# A helical minibinder against a Flammeovirga T9SS protein

A tyrosine on one of the target's strands marked this site, lying where the first and third helices of a 73-residue minibinder came together. Nearby were polar loops and a helix rich in leucine and isoleucine. The target was a T9SS type A sorting domain-containing protein from Flammeovirga. All structures and binding outcomes here were predicted by computer, not measured.

Target sequence: MEMFITRNYYRLLQIIFLLLSVSATKALAQDGEMVISGIYKGANLYVENPMLTDGSFCVNKVIINHSEMQKLPKASAFEIDMEHLKKGQEISVIIFHSNDCVPRILNPNAIRDKGHFQFVELDITEDGLEWETSGEAEEGNFVIMRFEHNSWVEEVIVQGLGTNKLNKYNYKVLHHSGENKYKLKYLEVTGKIYNSSELMHTSSSEQVKFYPNRVTKVLSFTRPVKYEILDQYGKVVLNGNSIEVDCATLNGGKYYFVNYDNKTERFFKK

Starting binder sequence: SMTPKEQGKQFFIEALAAVYRFKDAVEASGGGKLEEDFAVFKKSLEELAKKYPNADKEELLKNMEELLKEFFG

Predicted starting complex, target first:
């Protein structure tokens, strides 16, 4: 008994010094209810239950989601048994208490705050995009948007990992020459949309050029590139990814536009 | 009736609550009543020891660091 109390005494003193550096959040509203909500991590909650001057205890009722806890211990602290719950599920614990006291959660880290989604890190290199997130929903997708030809277009959809951890991603991208702009959207199945900041990267790739300006049969690029050929009305009439474009099917005597390497330029088909 | 293991767990939970009450008292006084606050804390632990006389002392000591990590991890 004496040795047990003495050993725990020193260890508890060490913990006291650690706790003095950490501020606990106290409820300021005294309406007889305390609500704890978030993500269940697999541990029970431990609640401080102050004794009132009349010998009764502070906590009167506990509701875990929609179920009332059947027996409240008459003790200055007690355990809320949550072992029937599934790790990772949302939980709401409502503690009803007397107006003269405030109970306290002794292990607040047992319930993880349901954080808002956020992009924690965004980076862009010559090889691609990297990003990290917190607060992902179980189901959600990333849409990588790319600025091409004076508009934002969808590059790809990447399925979110959907964990409540820090999630890491990468996507390999072929930048066009010069300035590239990207942004990310996170789409929750609930319909919420979260946008990242714009990412800018200046590629070291040489500018792509095409030849000739007056085309008989073939239009050539200085290297393989994704392209679109548009008629005078802006309709895409040819597209591809190649170093050459077979223009034999284009009507002669007309101007066409070529979209390539984030540029739009005009040529004449003979 | 509580088993020795259950008494040990309940002792630990109530002792932790006493630690928080001690922390609150020290913060409220700015440390100006430390000896008095500590005496109240020590008495609280002594009363808990009487309340749970069959607590499994060996099991509690063995698991104390693990339980603290679980609480404050």
């Amino acid at each position: 008994m004496e040795m047990f109390i003495t050993r725990n005494y020193y260890r508890l003193l060490q913990i006291i010094f650690l706790l003095l550096s950490v501020s606990a959040t106290k409820a300021l509203a005294q309406d007889g209810e305390m609500v704890i909500s978030g993500i269940y991590k697999g541990a029970n909650l431990y609640v401080e239950n102050p004794m009132l001057t009349d010998g009764s205890f502070c906590v009167n009722k506990v509701i875990i989601n929609h179920s009332e806890m059947q027996k409240l211990p008459k003790a200055s602290a007690f355990e809320i048994d949550m072992e029937h719950l599934k790790k990772g599920q949302e939980i709401s614990v409502i503690i009803f208490h007397s107006n003269d006291c405030v109970p306290r959660i002794l292990n607040p880290n047992a319930i993880r705050d349901k954080g808002h989604f956020q992009f924690v890190e965004l980076d862009i290199t010559e090889d691609g995009l990297e990003w990290e997130t917190s607060g992902e929903a179980e189901e959600g997708n990333f849409v990588i948007m790319r600025f091409e030809h004076n508009s934002w277009v969808e590059e790809v959809i990447v399925q979110g990992l959907g964990t409540n951890k820090l999630n890491k991603y990468n996507y390999k991208v072929l930048h066009h020459s010069g300035e590239n702009k990207y942004k990310l959207k996170y789409l929750e199945v609930t319909g919420k949309i979260y946008n990242s900041s714009e990412l800018m990267h200046t590629s070291s790739s040489e500018q792509v050029k095409f030849y000739p300006n007056r085309v008989t049969k073939v239009l050539s690029f200085t290297r393989p590139v994704k392209y679109e050929i548009l008629d005078q009305y802006g309709k895409v009439v040819l597209n591809g990814n190649s170093i050459e474009v077979d223009c034999a099917t284009l009507n002669g005597g007309k101007y066409y536009f070529v979209n390539y390497d984030n540029k739009t330029e005009r040529f004449f088909k003979k | 009736s509580m088993t020795p293991k259950e008494q040990g767990k309940q002792f630990f939970i109530e002792a932790l609550a006493a630690v928080y009450r001690f922390k609150d008292a020290v913060e409220a006084s700015g440390g100006g009543k430390l000896e008095e606050d500590f005496a109240v804390f020590k008495k609280s632990l002594e009363e808990l020891a009487k309340k749970y006389p069959n607590a499994d002392k060996e099991e509690l000591l063995k698991n104390m660091e693990e339980l603290l990590k679980e609480f404050f991890g």

Every substitution was made in the binder, and each design was built on and compared with the current lead, the best design up to that point.

## The polar contacts and their surroundings

The first design combined Glu14Arg and Phe22Ser in helix 1. Glu14 had hydrogen-bonded to target Ser76 and rested against Ala77, while Phe22 had no lasting contact. Predicted binding was greatly reduced, and the binder could not be placed reliably. A long, positive arginine may have suited the serine's loop poorly, although removing a phenylalanine could also have loosened the binder's own fold.

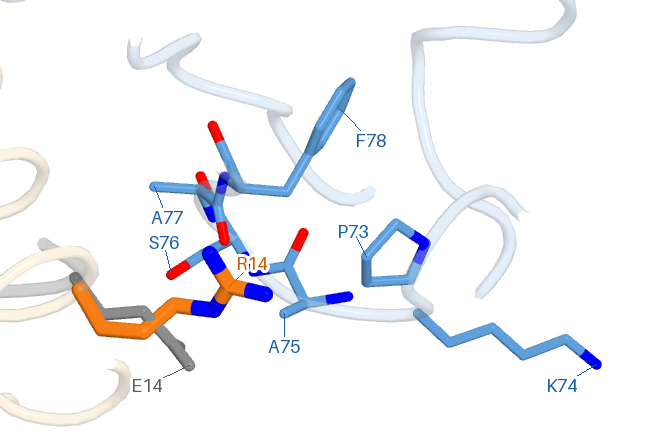
Glu14Arg laid onto the earlier pose, with the old side chain gray, the new one orange, and target residues including Ser76 and Ala77 blue. Here and below, any dashes link polar atoms that lie close in one sampled model; a bond that most other predictions lack is treated as absent in the text.

Phe71Glu replaced a helix 3 ring that had lain against target Tyr46 and Asn107. The modelled interaction got stronger, and this design became the current lead. Glu71 hydrogen-bonded to target Asn109, and binder Phe12 came into contact with the target tyrosine. As the only substitution, it earned the credit, probably because this asparagine-lined edge suited a polar partner.

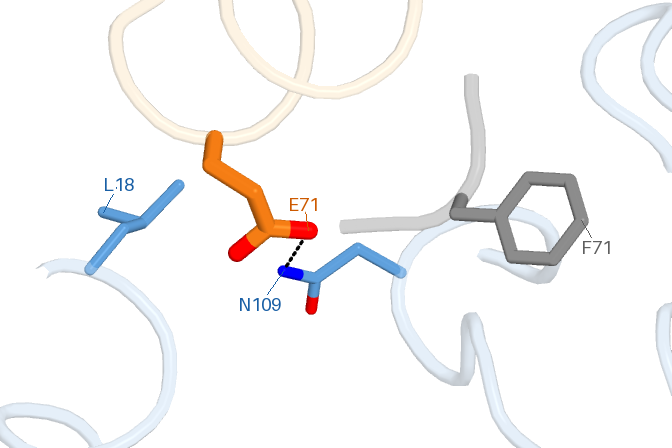
Phe71Glu near target Leu18 and Asn109, with the old binder laid onto the new pose.

Next came Asp24Asn and Leu68Glu. Asp24 had formed a salt bridge with target Arg104, and Leu68 had touched target Ile15. The design was predicted to bind far worse and had no dependable pose. Neutralizing the aspartate and putting a charge against a hydrophobic helix were both plausible costs, but they could not be separated.

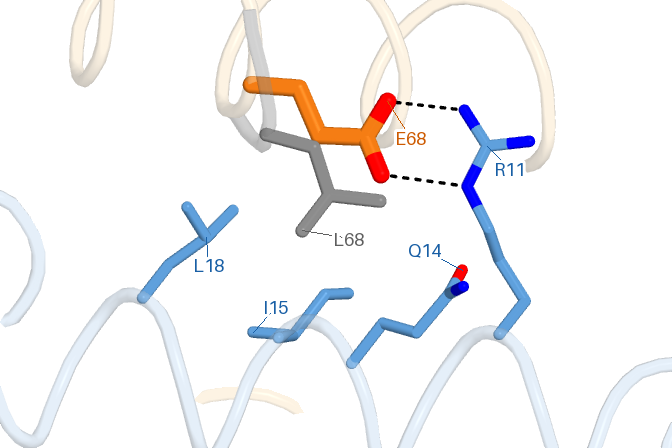
Leu68Glu beside target Arg11, Gln14, Ile15 and Leu18.

## Along the target's hydrophobic helix

Lys23Ile was paired with Leu67Ile. Lys23 had lain across target Leu19 and Leu20 and hydrogen-bonded to the backbone of Val22, whereas Leu67 had no regular partner. Predicted binding was essentially unchanged, so the current lead stayed. Ile23 kept both leucine contacts and Ile67 reached target Asn107, which may have offset the missing hydrogen bond.

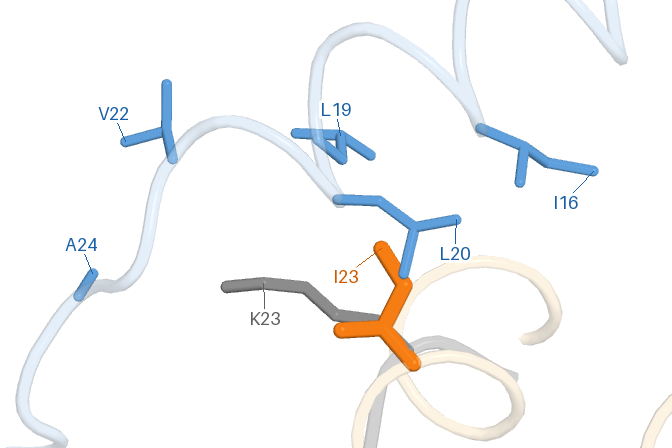
Lys23Ile with target Leu19, Leu20 and Val22.

In helix 3, Glu65Gln and Phe72Tyr altered a glutamate paired with target Arg11 and a ring resting on target Leu18. The modelled interaction held about level, and neither was kept. Gln65 let go of the target, while in a shifted pose Tyr72 hydrogen-bonded to the backbone of target Leu18 and met Leu19 and Val22. Gains and losses seemed to cancel.

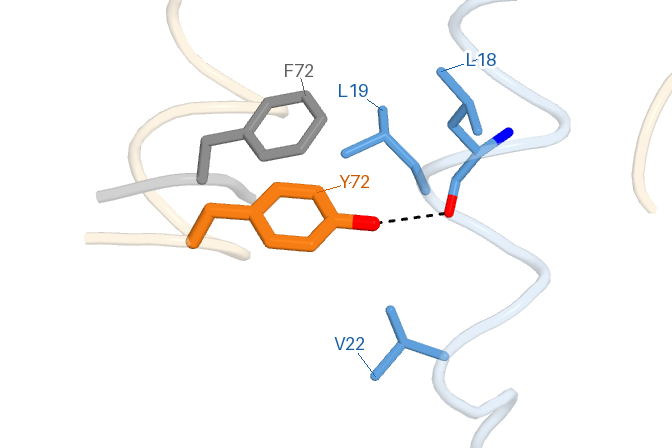
Phe72Tyr beside target Leu18, Leu19 and Val22.

Ala17Trp and Lys23Tyr put two large rings on helix 1. Ala17 had only grazed target Glu48, Ala77 and Leu106, and Lys23 had contacted target Leu19, Leu20 and Val22. The pair was predicted to weaken binding severely, leaving no trustworthy pose. Tryptophan probably needed more room than the alanine's position offered, though the tyrosine may have contributed.

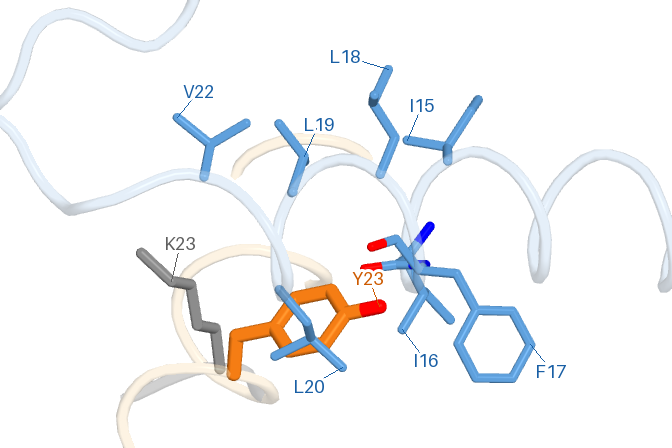
Lys23Tyr laid onto the earlier pose, near target Leu19, Leu20 and Val22.

## Near the target's amino terminus

Pro53Val and Leu60Met changed a loop proline that had brushed target Met1 and a helix 3 leucine that had sat against target Phe4. This design was predicted to bind about as well as the current lead and was set aside. Neither new side chain held a contact, suggesting that the old ones had added little in this pose.

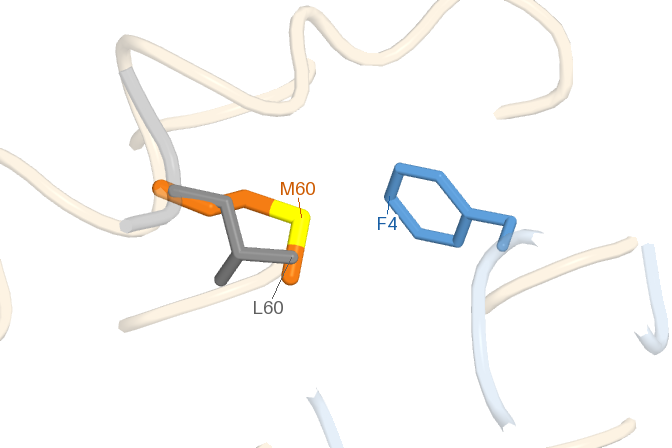
Leu60Met and target Phe4.

Arg21Lys and Leu45Pro involved residues with only glancing contacts, Arg21 with target Glu48 and Leu45 with target Ile5 and Leu12. The modelled interaction got much weaker, and no reliable placement emerged. Such faint contacts hardly explained the loss. More likely, proline disrupted helix 2, since it lacks the amide hydrogen that a helical backbone uses.

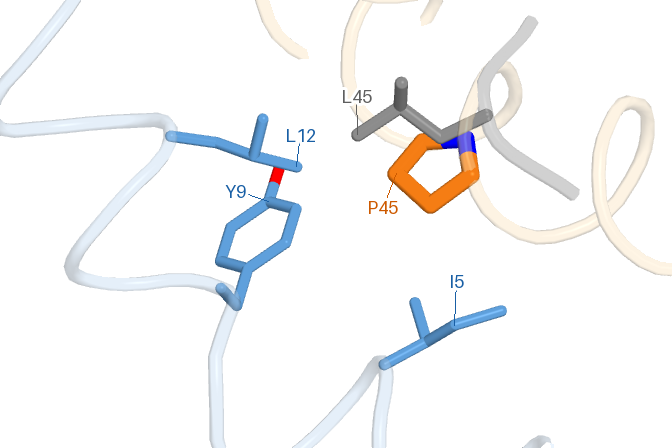
Leu45Pro near target Ile5, Tyr9 and Leu12.

## Between the target's helix and strands

Tyr20Phe came with Phe38Glu. Tyr20 had contacted target Leu19, Arg104 and Leu106, hydrogen-bonding to the backbone of the last, and Phe38 had leaned on target Tyr9 and Leu13. Predicted binding was improved, and both substitutions passed into the current lead. Phe20 stayed against target Arg104 and Leu106, Glu38 scarcely reached target Tyr9, and binder Glu70 picked up target Ala110. The hydroxyl was apparently dispensable, but the contacts did not clearly explain the gain or show which substitution produced it.

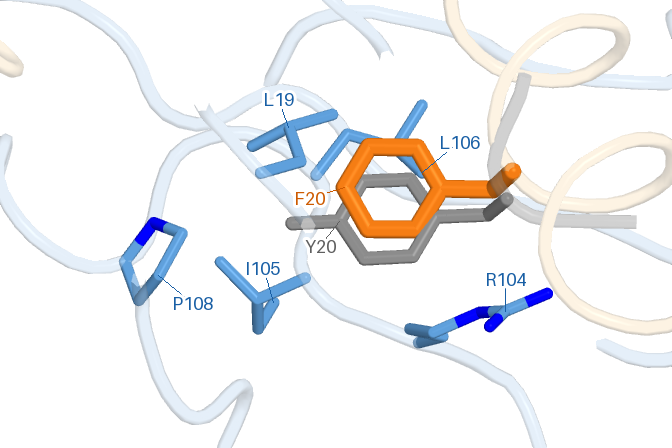
Tyr20Phe with target Leu19, Arg104 and Leu106.

Asn63His was then tried with Phe72Tyr. Asn63 had skimmed target Tyr46, and Phe72 had rested on target Leu18 and Val22. There was no appreciable change in predicted binding, and the current lead stood. His63 remained just as marginal, and Tyr72 only brushed target Leu19, without its earlier hydrogen bond. In neither pairing had that tyrosine shown an advantage.

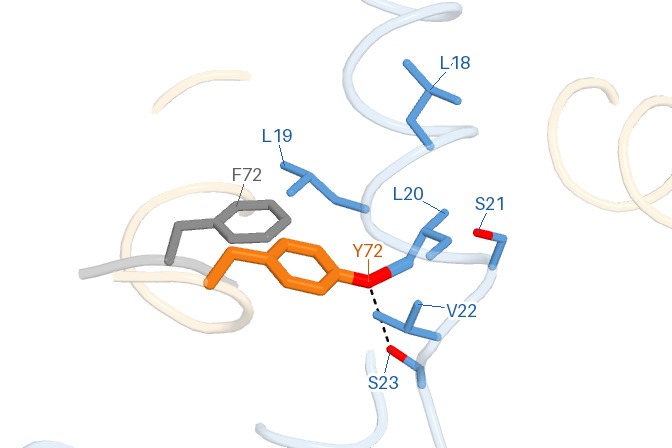
Phe72Tyr alongside the target stretch from Leu18 to Ser23.

The next design carried Ile13Asn and Leu68Met. Ile13 had nestled among target Tyr46, Ala77, Phe78 and Glu79, and Leu68 had met target Ile15. It was predicted to bind worse. The binder took a different pose, with Asn13 touching target Ala75, Ala77 and Phe78 but no longer the tyrosine, and Met68 disengaged. A polar amide was probably a poor cover for this strand surface, although the methionine may have shared the blame.

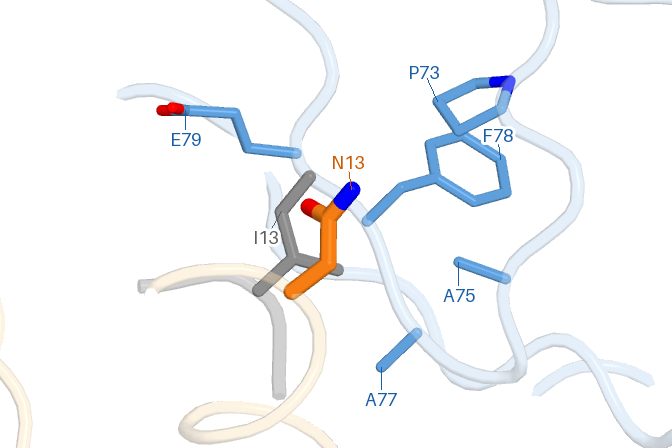
Ile13Asn near target Ala75, Ala77, Phe78 and Glu79, with the old binder laid onto the new pose.

Leu60Phe and Leu67Tyr put two rings on helix 3. Leu60 had touched target Phe4, and Leu67 had only just reached target Asn107. The modelled interaction got much stronger, making this the current lead. In a shifted pose, Phe60 lay against target Tyr9 and Leu13, while Tyr67 spanned target Ile16, Leu106 and Asn107 and hydrogen-bonded to the Leu106 backbone. Helix 1 gained too, as binder Leu16 met target Ile16, binder Val19 met target Leu13, and Glu14 bonded to the backbone of target Ser76. Together the larger side chains seemed to seat the binder more snugly between the target's helix and its Leu106 loop.

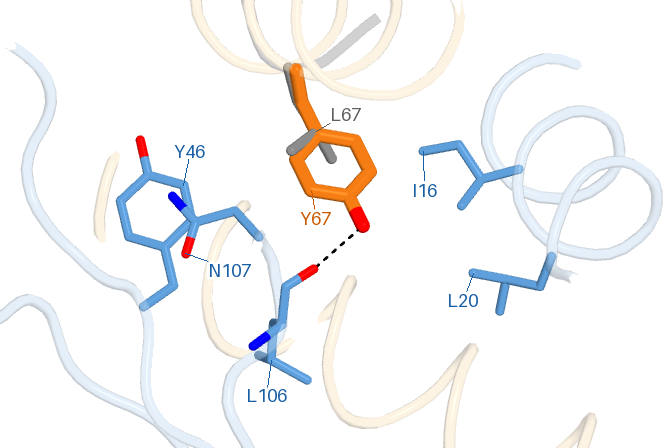
Leu67Tyr among target Ile16, Tyr46, Leu106 and Asn107.

## The contact face of binder helix 1

Lys23Asn and Val26Thr changed two residues that had rested on target Phe17, with Lys23 also bonding to its backbone and touching target Leu20. Predicted binding stayed about the same, and the pair was not carried forward. The pose shifted and neither new residue kept a contact, so this end of the helix appeared to be tolerant.

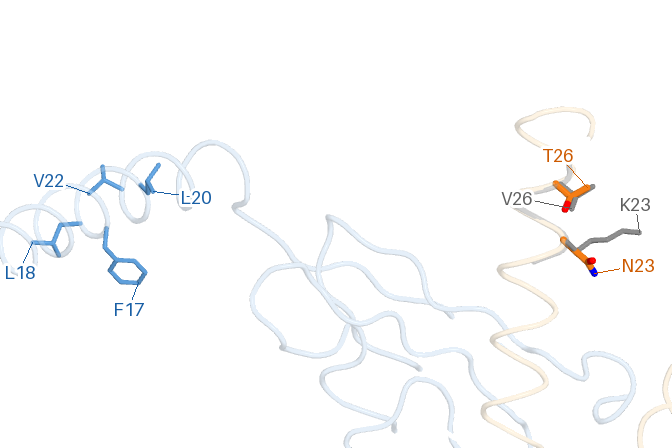
Lys23Asn and Val26Thr near target Phe17 and Leu20.

Glu14Asp was combined with Ala55Val. Glu14 had hydrogen-bonded to both the side chain and backbone of target Ser76 while touching Ala75 and Ala77, and Ala55, in a binder loop, had no stable partner. Predicted binding fell sharply. Asp14 merely grazed target Ala77, Val55 met target Met1, and the shifted binder lost packing along the target helix. Aspartate kept the charge but, being one methylene shorter, probably could not reach the serine. An effect of the valine was not excluded.

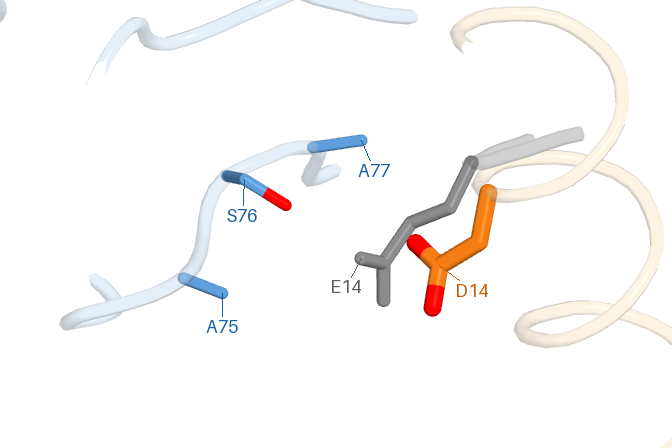
Glu14Asp beside target Ala75, Ser76 and Ala77.

Ala15Ile and Phe20Val enlarged one side chain and shrank another. Ala15 had touched target Leu13, and Phe20 had covered target Leu20, Arg104 and Leu106. The combination was predicted to weaken binding. As the pose moved, Ile15 met target Leu12 instead, and Val20 lost target Leu20. Crowding at one position or lost reach at the other could have been responsible, and both new residues were beta-branched, which helices tend to disfavor.

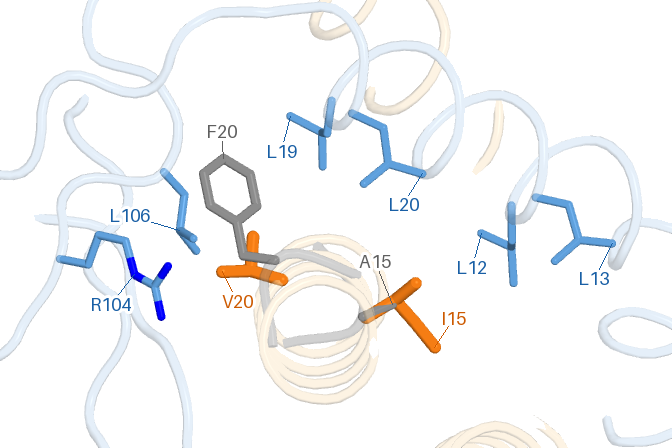
Phe20Val and Ala15Ile with target Leu12, Leu13, Leu20, Arg104 and Leu106.

Val19Tyr was accompanied by Phe60Leu, a return to the earlier residue. Val19 had fitted among target Leu13, Ile16 and Phe17, and Phe60 against target Tyr9 and Leu13. This design was predicted to bind much worse. The binder shifted, and neither new side chain stayed in touch with the target. Tyrosine may have been too bulky and leucine too small for the surface around target Leu13.

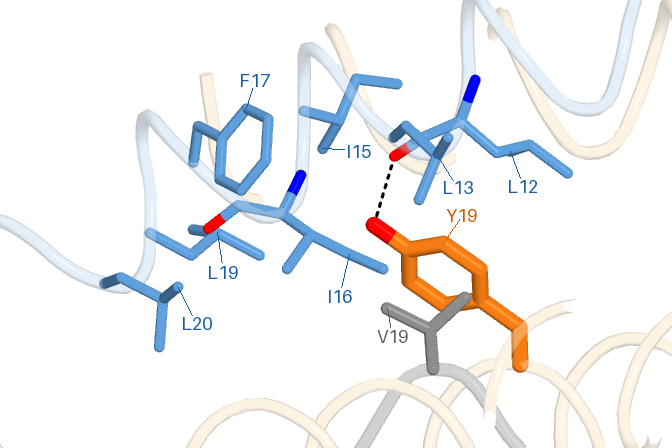
Val19Tyr near target Leu13, Ile16 and Phe17.

Val19Met and Phe20Ile kept both positions hydrophobic. Val19 had contacted target Leu13, Ile16 and Phe17, and Phe20 target Leu20, Arg104 and Leu106. The modelled interaction got weaker. Met19 retained the valine's partners and added target Leu20, but Ile20 lost target Arg104, and binder Tyr67 no longer packed against target Leu106. As with valine at position 20, this suggested a preference for a flat ring there, though neither design isolated it.

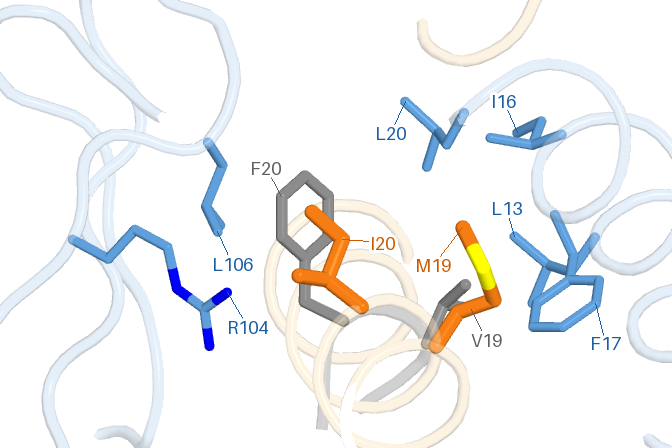
Val19Met and Phe20Ile with target Leu13, Ile16, Phe17, Leu20, Arg104 and Leu106.

## The interface as a whole

The best design overall carried Tyr20Phe, Phe38Glu, Leu60Phe, Leu67Tyr and Phe71Glu, and was predicted to bind far better than the start, with a confidently modelled interface.

Final binder sequence: SMTPKEQGKQFFIEALAAVFRFKDAVEASGGGKLEEDEAVFKKSLEELAKKYPNADKEEFLKNMEEYLKEEFG

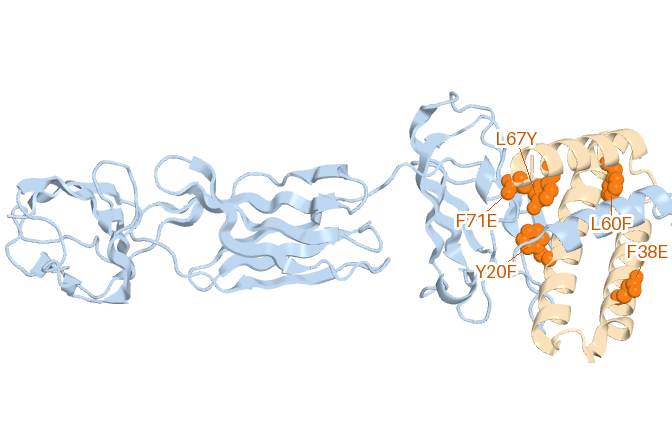
The final complex, with the target pale blue, the binder pale orange and side chains that differ from the start as orange spheres.

The predictions favored a closely fitted hydrophobic face against target Leu13, Ile16, Phe17 and Leu106. On the binder, that meant a compact valine at 19, an aromatic ring at 20, and Phe60 together with Tyr67, which also hydrogen-bonded to the target backbone. A nonpolar Ile13 covered the strand surface at target Tyr46, and Leu68 added packing on the target helix.

Around that center they favored polar side chains of suitable length: binder Glu14 for target Ser76, Glu71 for target Asn109, and Asp24 for target Arg104. Only Glu71 was tested alone, so the other preferences rested on paired substitutions. Binder positions 23, 26, 53, 63, 65 and 72 accepted at least some changes with little predicted effect.

The changes to avoid, judging by the designs with reduced predicted binding, were a shorter or positive residue at 14, a polar one at 13, loss of the charge at 24, a charge at 68, large rings at 17 or 19, beta-branched residues at 15 or 20, and proline within helix 2.